# Substitutions in a minibinder designed against a MerR family regulator

The target is a MerR family transcriptional regulator from Eubacteriales.

Target sequence: MEYGIHALAGLAGVSARTLRYYDQIGLLRPSGTTEAGYRLYGEREVDLLQQILFYRALGVPLKEIARIVQADGFDRLRALESHLSALYARQTSFILFDFSNTKK

Starting binder sequence: SEEQARRNQAFMIRGIARIAVRHARAEGDPTPEGARELFDLFFSAVRGMGAPLSPLDEEDERRVERLIREFLA

The two are predicted to dock like this:
Amino acid sequence: MEYGIHALAGLAGVSARTLRYYDQIGLLRPSGTTEAGYRLYGEREVDLLQQILFYRALGVPLKEIARIVQADGFDRLRALESHLSALYARQTSFILFDFSNTKK
Amino acid sequence: SEEQARRNQAFMIRGIARIAVRHARAEGDPTPEGARELFDLFFSAVRGMGAPLSPLDEEDERRVERLIREFLA
């Protein structure tokens, strides 16, 4: 299933301006365009947007998100684990169950 | 609106479930139980950072279970 930019923005709870910006900087490019030139987003792009929004919700800077989504799958997961451990070890009791194994 | 918020939450749930399964695989525990534990951790973390997500209702619970099995397959 493919989404136009306004349909996807509404689904994701972001603005169409945000999606255009992500396209402009290469963070999330549409899968294609209509004959009229309107952006189309497929399943792969939706999955990527979901990951981007997850990292954004955790306060990861946009430059770091770009780096994470461009890494291979294993490095991507390692980066997420490390970032979450650092953020939550500082803020609360341990939320990220045994990620860092910080117990003595 | 409530319907829009429900759509946004379902959207985020799918993303978190995929990430949870990927982490479960990377940690050597690619089981529904292992992935669900990670999902709950990540969902709680996102809400703790202030994302506008409601607690999982019964429909969300079924969605999470279905997605985890789908992504593990």

All structures and binding outcomes here are computer predictions, based on a model's assessment of the interface and not on measurement.

## 1. N8Q

N8Q, in helix 1 of the binder, scores below the starting design, which remains the template, the best design so far. N8 hydrogen-bonds to the backbone of target G10 and L11. Glutamine keeps the G10 bond and meets target G13 but loses the L11 bond, while binder F11 loses contact with target L8. The extra methylene probably misplaces the amide.

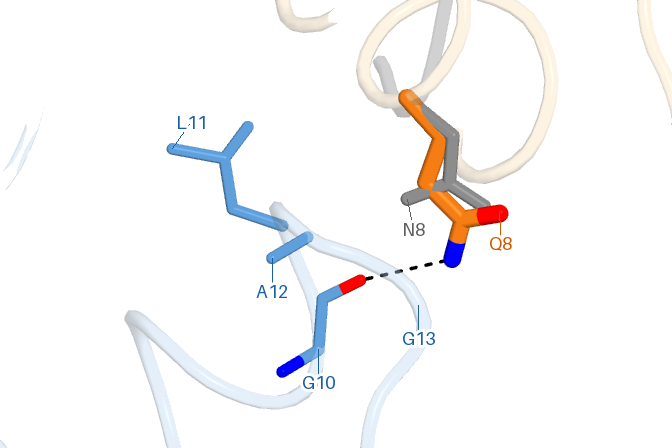
N8Q beside target G10, L11, A12 and G13, with the old side chain gray, the new one orange and target residues blue. Here and below, any dashes link polar atoms that lie close in one sampled model; the discussion ignores those that don't recur across predictions.

## 2. I16Y/R22F/E37D/V46F

This variant ranks about level with the template and is not kept. Binder Y16 still lies against target F54, F46 retains target F54, A57 and L58, and position 37 makes no lasting contact. R22F trades a hydrogen bond to target Q51, and a like charge near target R76, for packing against R76, L77 and L80. Binder R14 and R18 gain salt bridges while N8 and M49 lose interactions, so gains and losses may cancel.

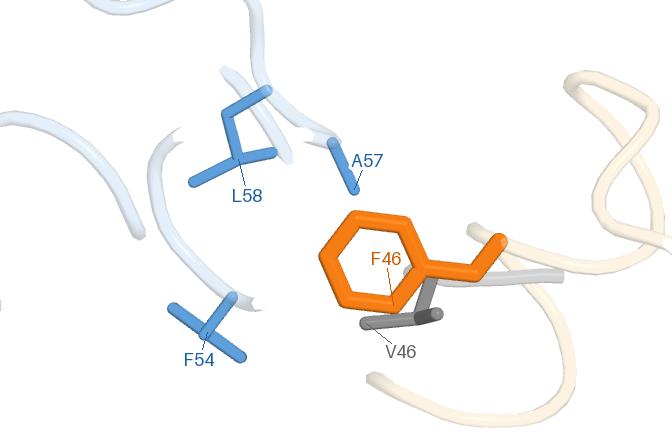
V46F with target F54, A57 and L58.

## 3. A51V

The loop substitution A51V is strongly disfavored by the calculation. Alanine only grazes target A57, whereas valine sits against it, and binder F11 loses target L8. These changes hardly explain so large a drop, though a β-branched side chain may suit the loop's backbone poorly.

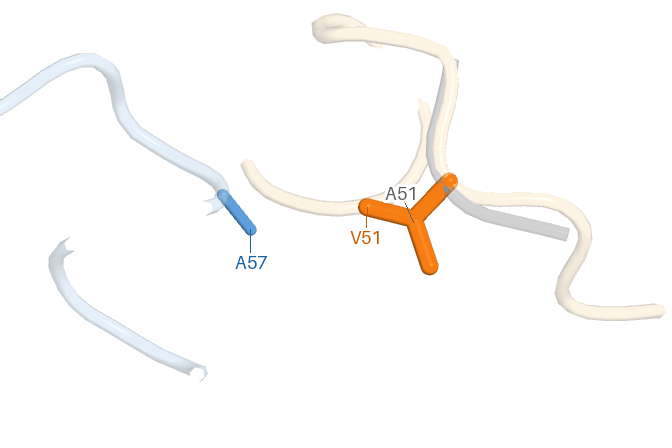
A51V next to target A57.

## 4. H23S

H23S, in helix 1, gives a better predicted binder and becomes the template. Histidine rests against target L77, L80 and F99, while serine only skims the leucines. Since the gain comes with less contact, the bulky, polar imidazole may be a poor match for this hydrophobic patch.

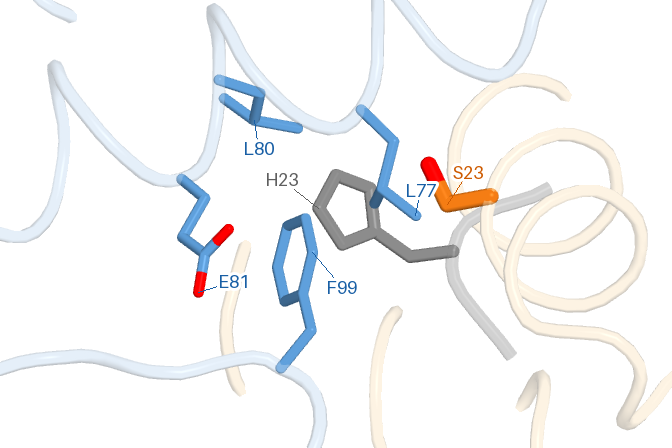
H23S with target L77, L80, E81 and F99.

## 5. F11H/E37L/V46S/G48A

This combination ranks far lower than the template, and the model cannot place it reliably. In the template, binder F11 sits among target L8, L11, A12, V46, L49 and Q50, and binder V46 covers target F54, A57 and L58. Making both polar is the likely cost, since binder positions 37 and 48 have little or no contact, but no substitution is isolated.

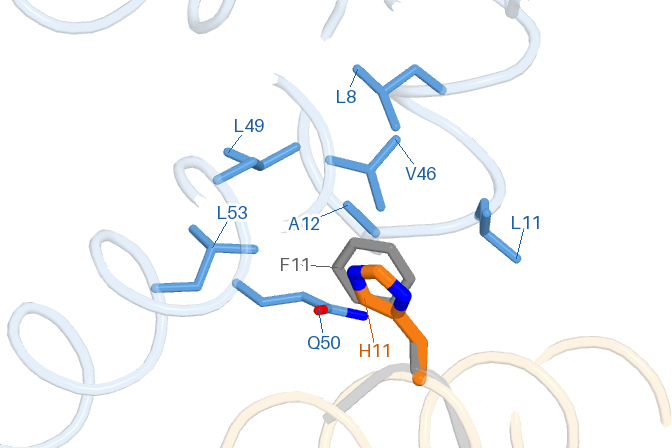
F11H, laid onto the template's pose, among target L8, L11, A12, V46, L49, Q50 and L53.

## 6. A45I

A45I, in helix 2, yields a poorer predicted binder. Alanine lightly brushes target L58 and L84; isoleucine engages L58 more fully, and binder F11 picks up target L53. Added contact evidently does not ensure a gain, and the branched side chain may crowd helix 2 against the target.

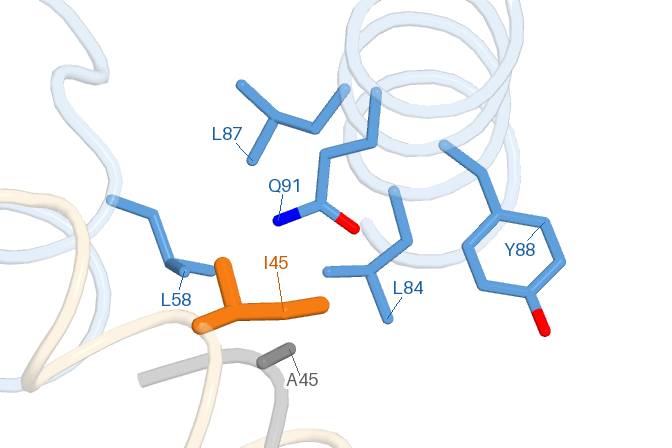
A45I with target L58, L84, L87, Y88 and Q91.

## 7. N8T/G15H/R18Y/V46F

The variant scores far below the template, with no dependable bound structure. It replaces binder N8, which bonds to the target backbone, and R18, which pairs with target D47, and adds a ring where G15 lies close to target Q50. V46F is tolerated in variant 2, so the helix 1 changes seem the likelier cause.

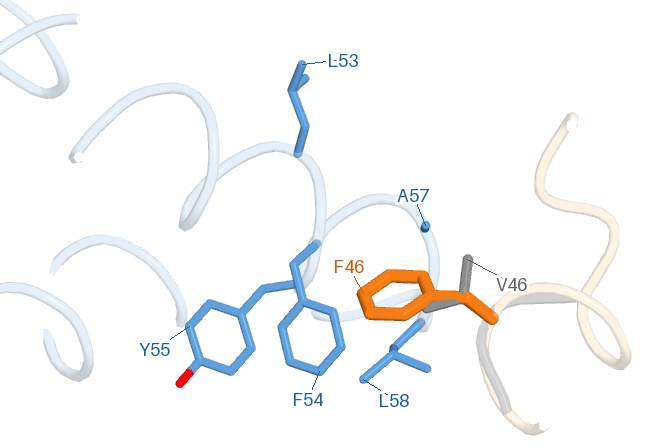
V46F, laid onto the template's pose, with target L53, F54, Y55, A57 and L58.

## 8. R18N

R18N leaves the ranking essentially unchanged, and the template keeps its arginine. The salt bridge from helix 1 to target D47 gives way to a marginal contact. That ion pair appears to contribute little, as is common where water competes for the charges.

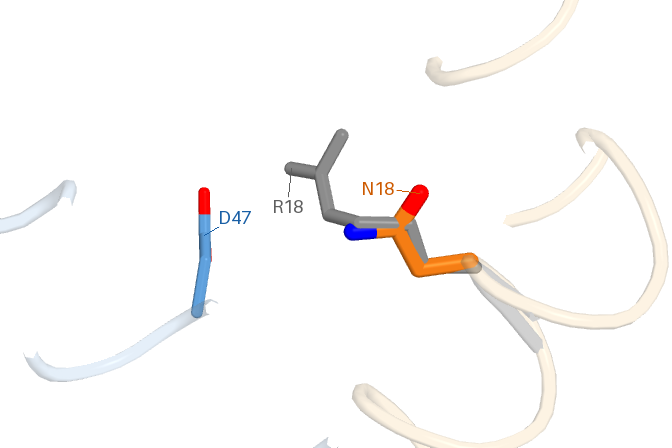
R18N opposite target D47.

## 9. F11K/I16L/E27Y/D29P

The calculation heavily disfavors this variant and leaves its placement uncertain. F11K puts a charge where phenylalanine fills the largely nonpolar pocket around target L8, L11 and L49, a plausible cause. Effects from I16L beside target F54, E27Y beside target L77 and F99, or the new loop proline cannot be separated from it.

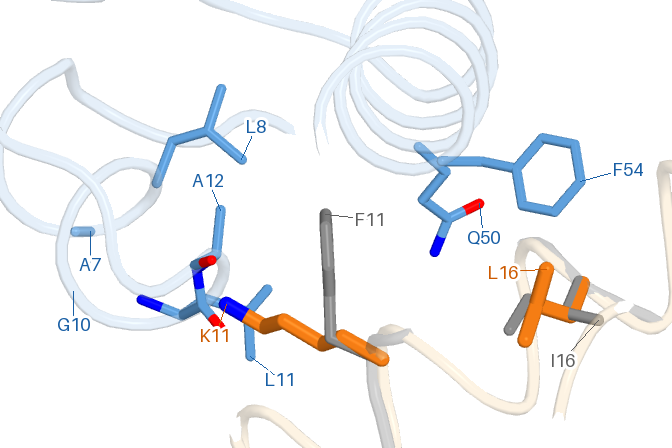
F11K/I16L, laid onto the template's pose, near target L8, L11, A12, Q50 and F54.

## 10. F11V/I16W/R18K

This variant is a much poorer predicted binder, and its contacts cannot be assigned with confidence. Valine is hydrophobic but probably too small to fill the space occupied by binder F11, and tryptophan may crowd target F54. R18K preserves the charge facing target D47 and is the least likely cause, given variant 8.

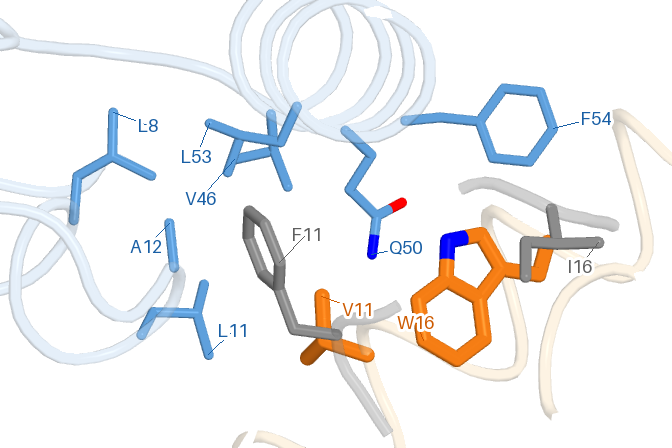
F11V/I16W with target L8, L11, A12, V46, Q50, L53 and F54.

## 11. R14H/D29N/A51L

These substitutions rank far worse than the template and yield no trustworthy complex. In the template, binder R14 and A51 only graze target Q50 and A57, respectively, and D29 has no stable partner on the target. The contacts do not explain the loss.

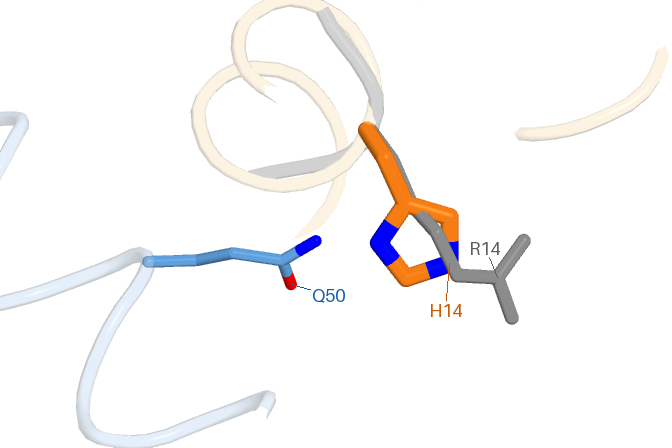
R14H, laid onto the template's pose, beside target Q50.

## 12. R7A/M49Q/A51Y/D57S

This set is favored by the calculation, and all four substitutions join H23S in the template. Binder Q49 keeps methionine's contacts with target L58 and L87 and adds target A57, against which binder Y51 now also rests. Binder position 7 stays marginal to target L11, and position 57 makes no lasting contact. Better coverage around target A57 may help, but valine at position 51 also reaches it and fares badly, so side-chain shape or the accompanying substitutions presumably matter.

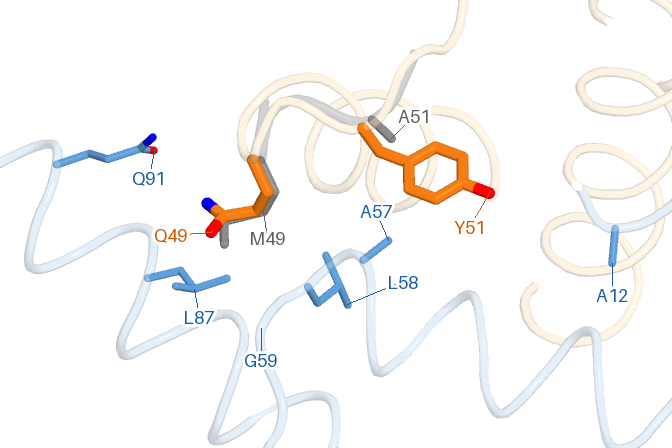
M49Q/A51Y with target A12, A57, L58, G59, L87 and Q91.

## 13. E27A/F42Y/G48A

The variant scores above the template and replaces it. E27A gives up most of its contact with target L77 but removes a negative charge near target E81. In helix 2, Y42 keeps phenylalanine's contacts with target F54, L80 and L84, and A48 just reaches target Q91. Relief of charge repulsion is a reasonable explanation, although none of the three is tested alone.

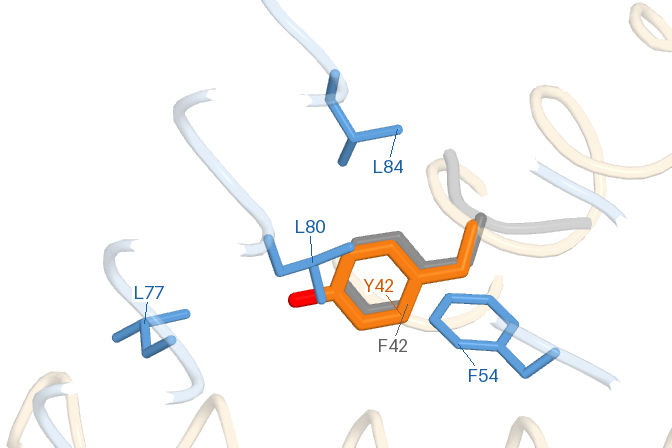
F42Y among target F54, L77, L80 and L84.

## 14. A7N

A7N scores on a par with the template and is not adopted. Both side chains make only glancing contact with target L11, suggesting that this helix 1 position is too peripheral for an added amide to matter.

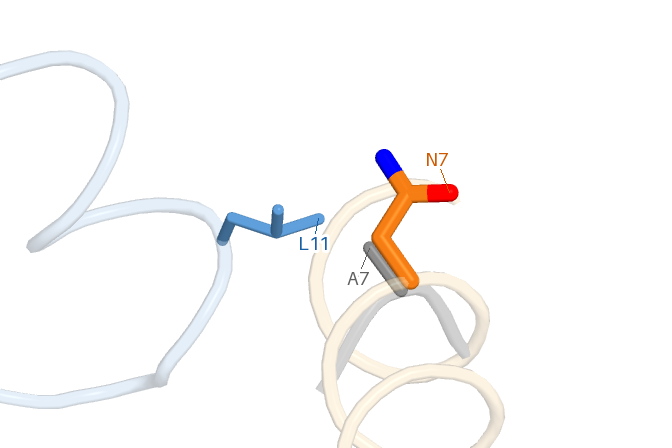
A7N near target L11.

## 15. R18K/I19P/S23A/A26V

These helix 1 substitutions rank neither clearly higher nor lower, so the template stands. K18 keeps the salt bridge to target D47, and P19 retains target Q51 and F54. A23 settles against target L77, while V26 extends from L77 to target G73 and F74. Binder R14 replaces R22 as a partner of target D47. Proline's usual cost within a helix may offset the extra packing.

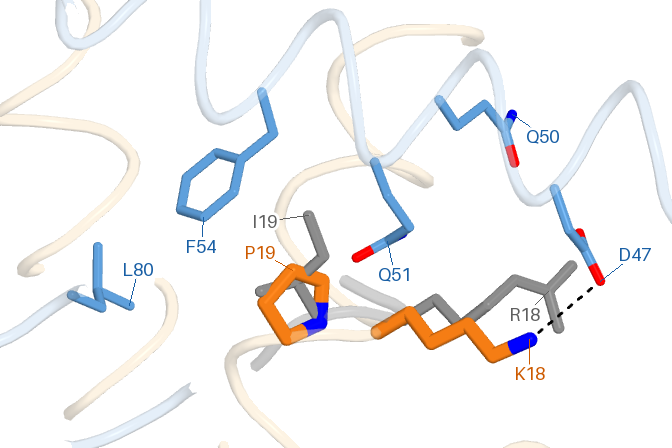
R18K/I19P with target D47, Q50, Q51, F54 and L80.

## 16. N8T/R14Q/G15Q/V46L

This variant ranks much lower, and its binding mode is unresolved. Like variant 7, it combines N8T with a larger residue at binder position 15, which suggests lost backbone hydrogen bonds or crowding near target Q50. R14Q, also near Q50, and V46L, facing target F54, A57 and L58, may contribute as well.

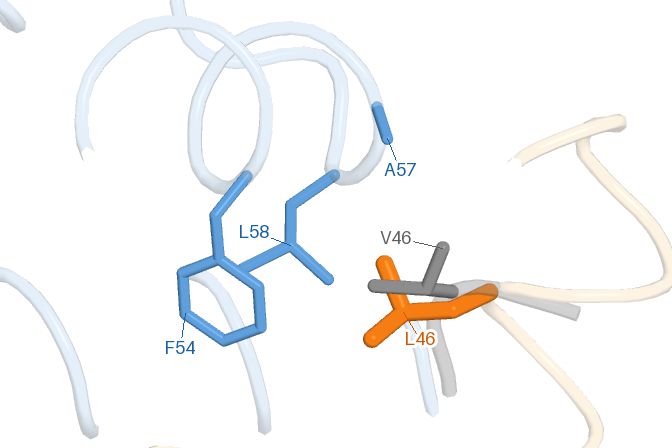
V46L, laid onto the template's pose, with target F54, A57 and L58.

## 17. Y42W

Y42W alone makes a far poorer predicted binder. Tryptophan keeps target F54 and L84 but loses tyrosine's contact with L80, while binder F11 gains target L53. This helix 2 site accommodates phenylalanine and tyrosine, so the broader indole probably has the wrong shape for it.

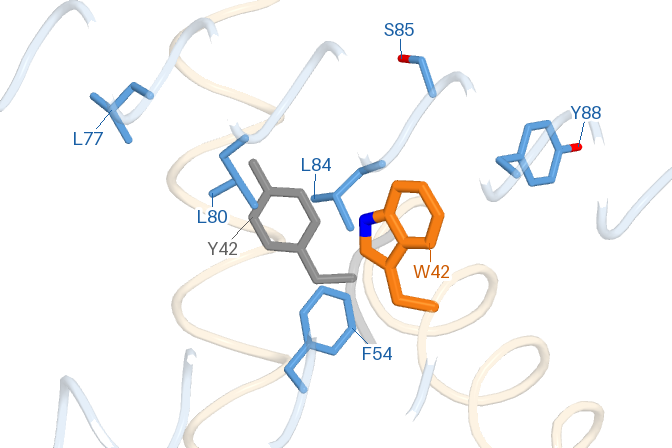
Y42W with target F54, L77, L80, L84, S85 and Y88.

## 18. A48S

The calculation is largely indifferent to A48S, and alanine stays. Either residue lies just within reach of target Q91, and the hydroxyl appears to add nothing useful at this edge of the interface.

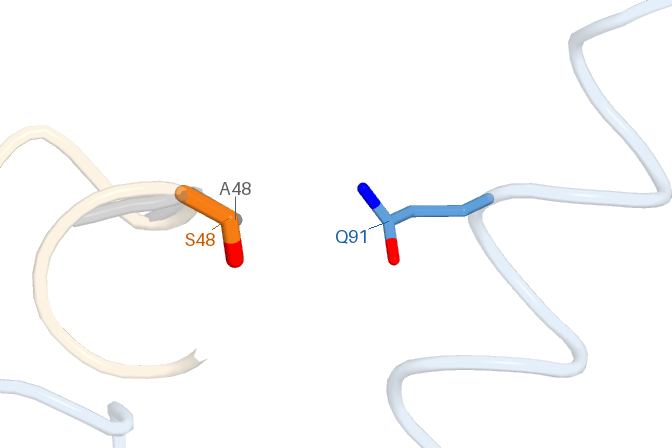
A48S beside target Q91.

## 19. R18H

R18H ranks about equal to the template and is not carried forward. Histidine still contacts target D47, but binder positions 18 and 22 both lose their salt bridges to it. Binder R14 gains one, along with a hydrogen bond to target Q50, so neighboring arginines seem able to stand in for one another.

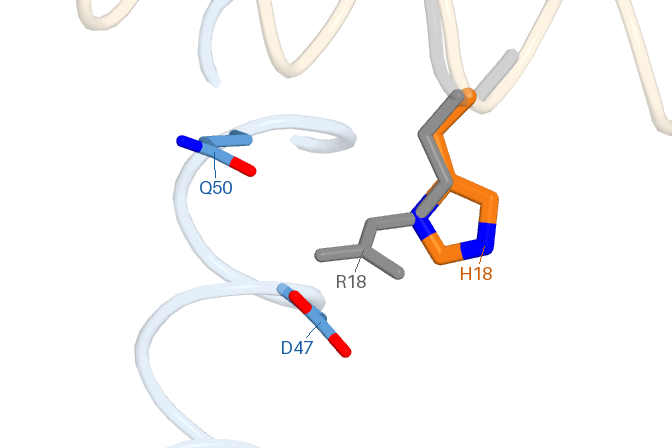
R18H with target D47 and Q50.

## Final design and target preferences

The best design is variant 13, which carries R7A/H23S/E27A/F42Y/G48A/M49Q/A51Y/D57S. It ranks far higher than the starting design, and its interface is predicted with confidence.

Final binder sequence: SEEQARANQAFMIRGIARIAVRSARAAGDPTPEGARELFDLYFSAVRAQGYPLSPLSEEDERRVERLIREFLA

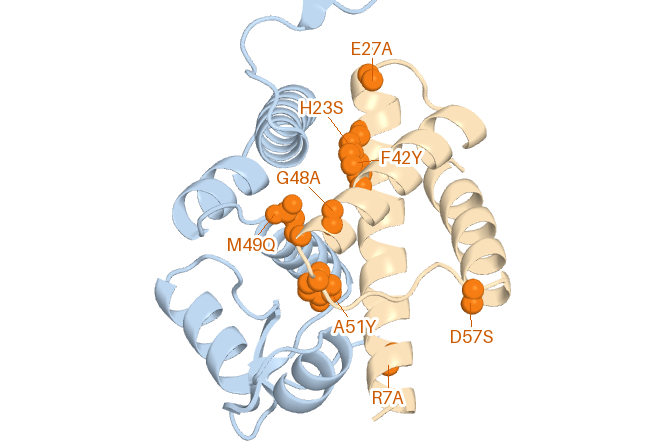
The final complex, with the target pale blue, the binder pale orange and side chains that differ from the start as orange spheres.

The predictions favor a hydrophobic interface shared between two binder helices. In helix 1, F11 fills the pocket formed by target L8, L11, A12, V46, L49 and Q50, M12 meets target L53, and I16 and I19 lie against target F54. Every variant replacing F11 ranks far lower, although each carries other substitutions. Nearby, binder Q4 and N8 hydrogen-bond to the target backbone, and asparagine is preferred to glutamine at position 8.

In helix 2, the calculation favors a single aromatic ring at position 42, facing target F54, L80 and L84, and alanine over isoleucine at 45. Position 46 appears to need a nonpolar side chain for target F54, A57 and L58. Binder Q49 and loop residue Y51 extend this surface, though they are supported only as part of a group.

Near target L77, L80 and E81, the predictions favor small, uncharged residues at binder positions 23 and 27, with only H23S shown to help on its own. The salt bridge from binder position 18 appears dispensable, and positions 7 and 48 tolerate the small polar residues tried. The clearest substitutions to avoid are Y42W and A51V, followed by A45I and N8Q, with weaker evidence against bulk at position 15. Predicted binding to this target seems to depend more on how well side chains fit than on how many contacts they make.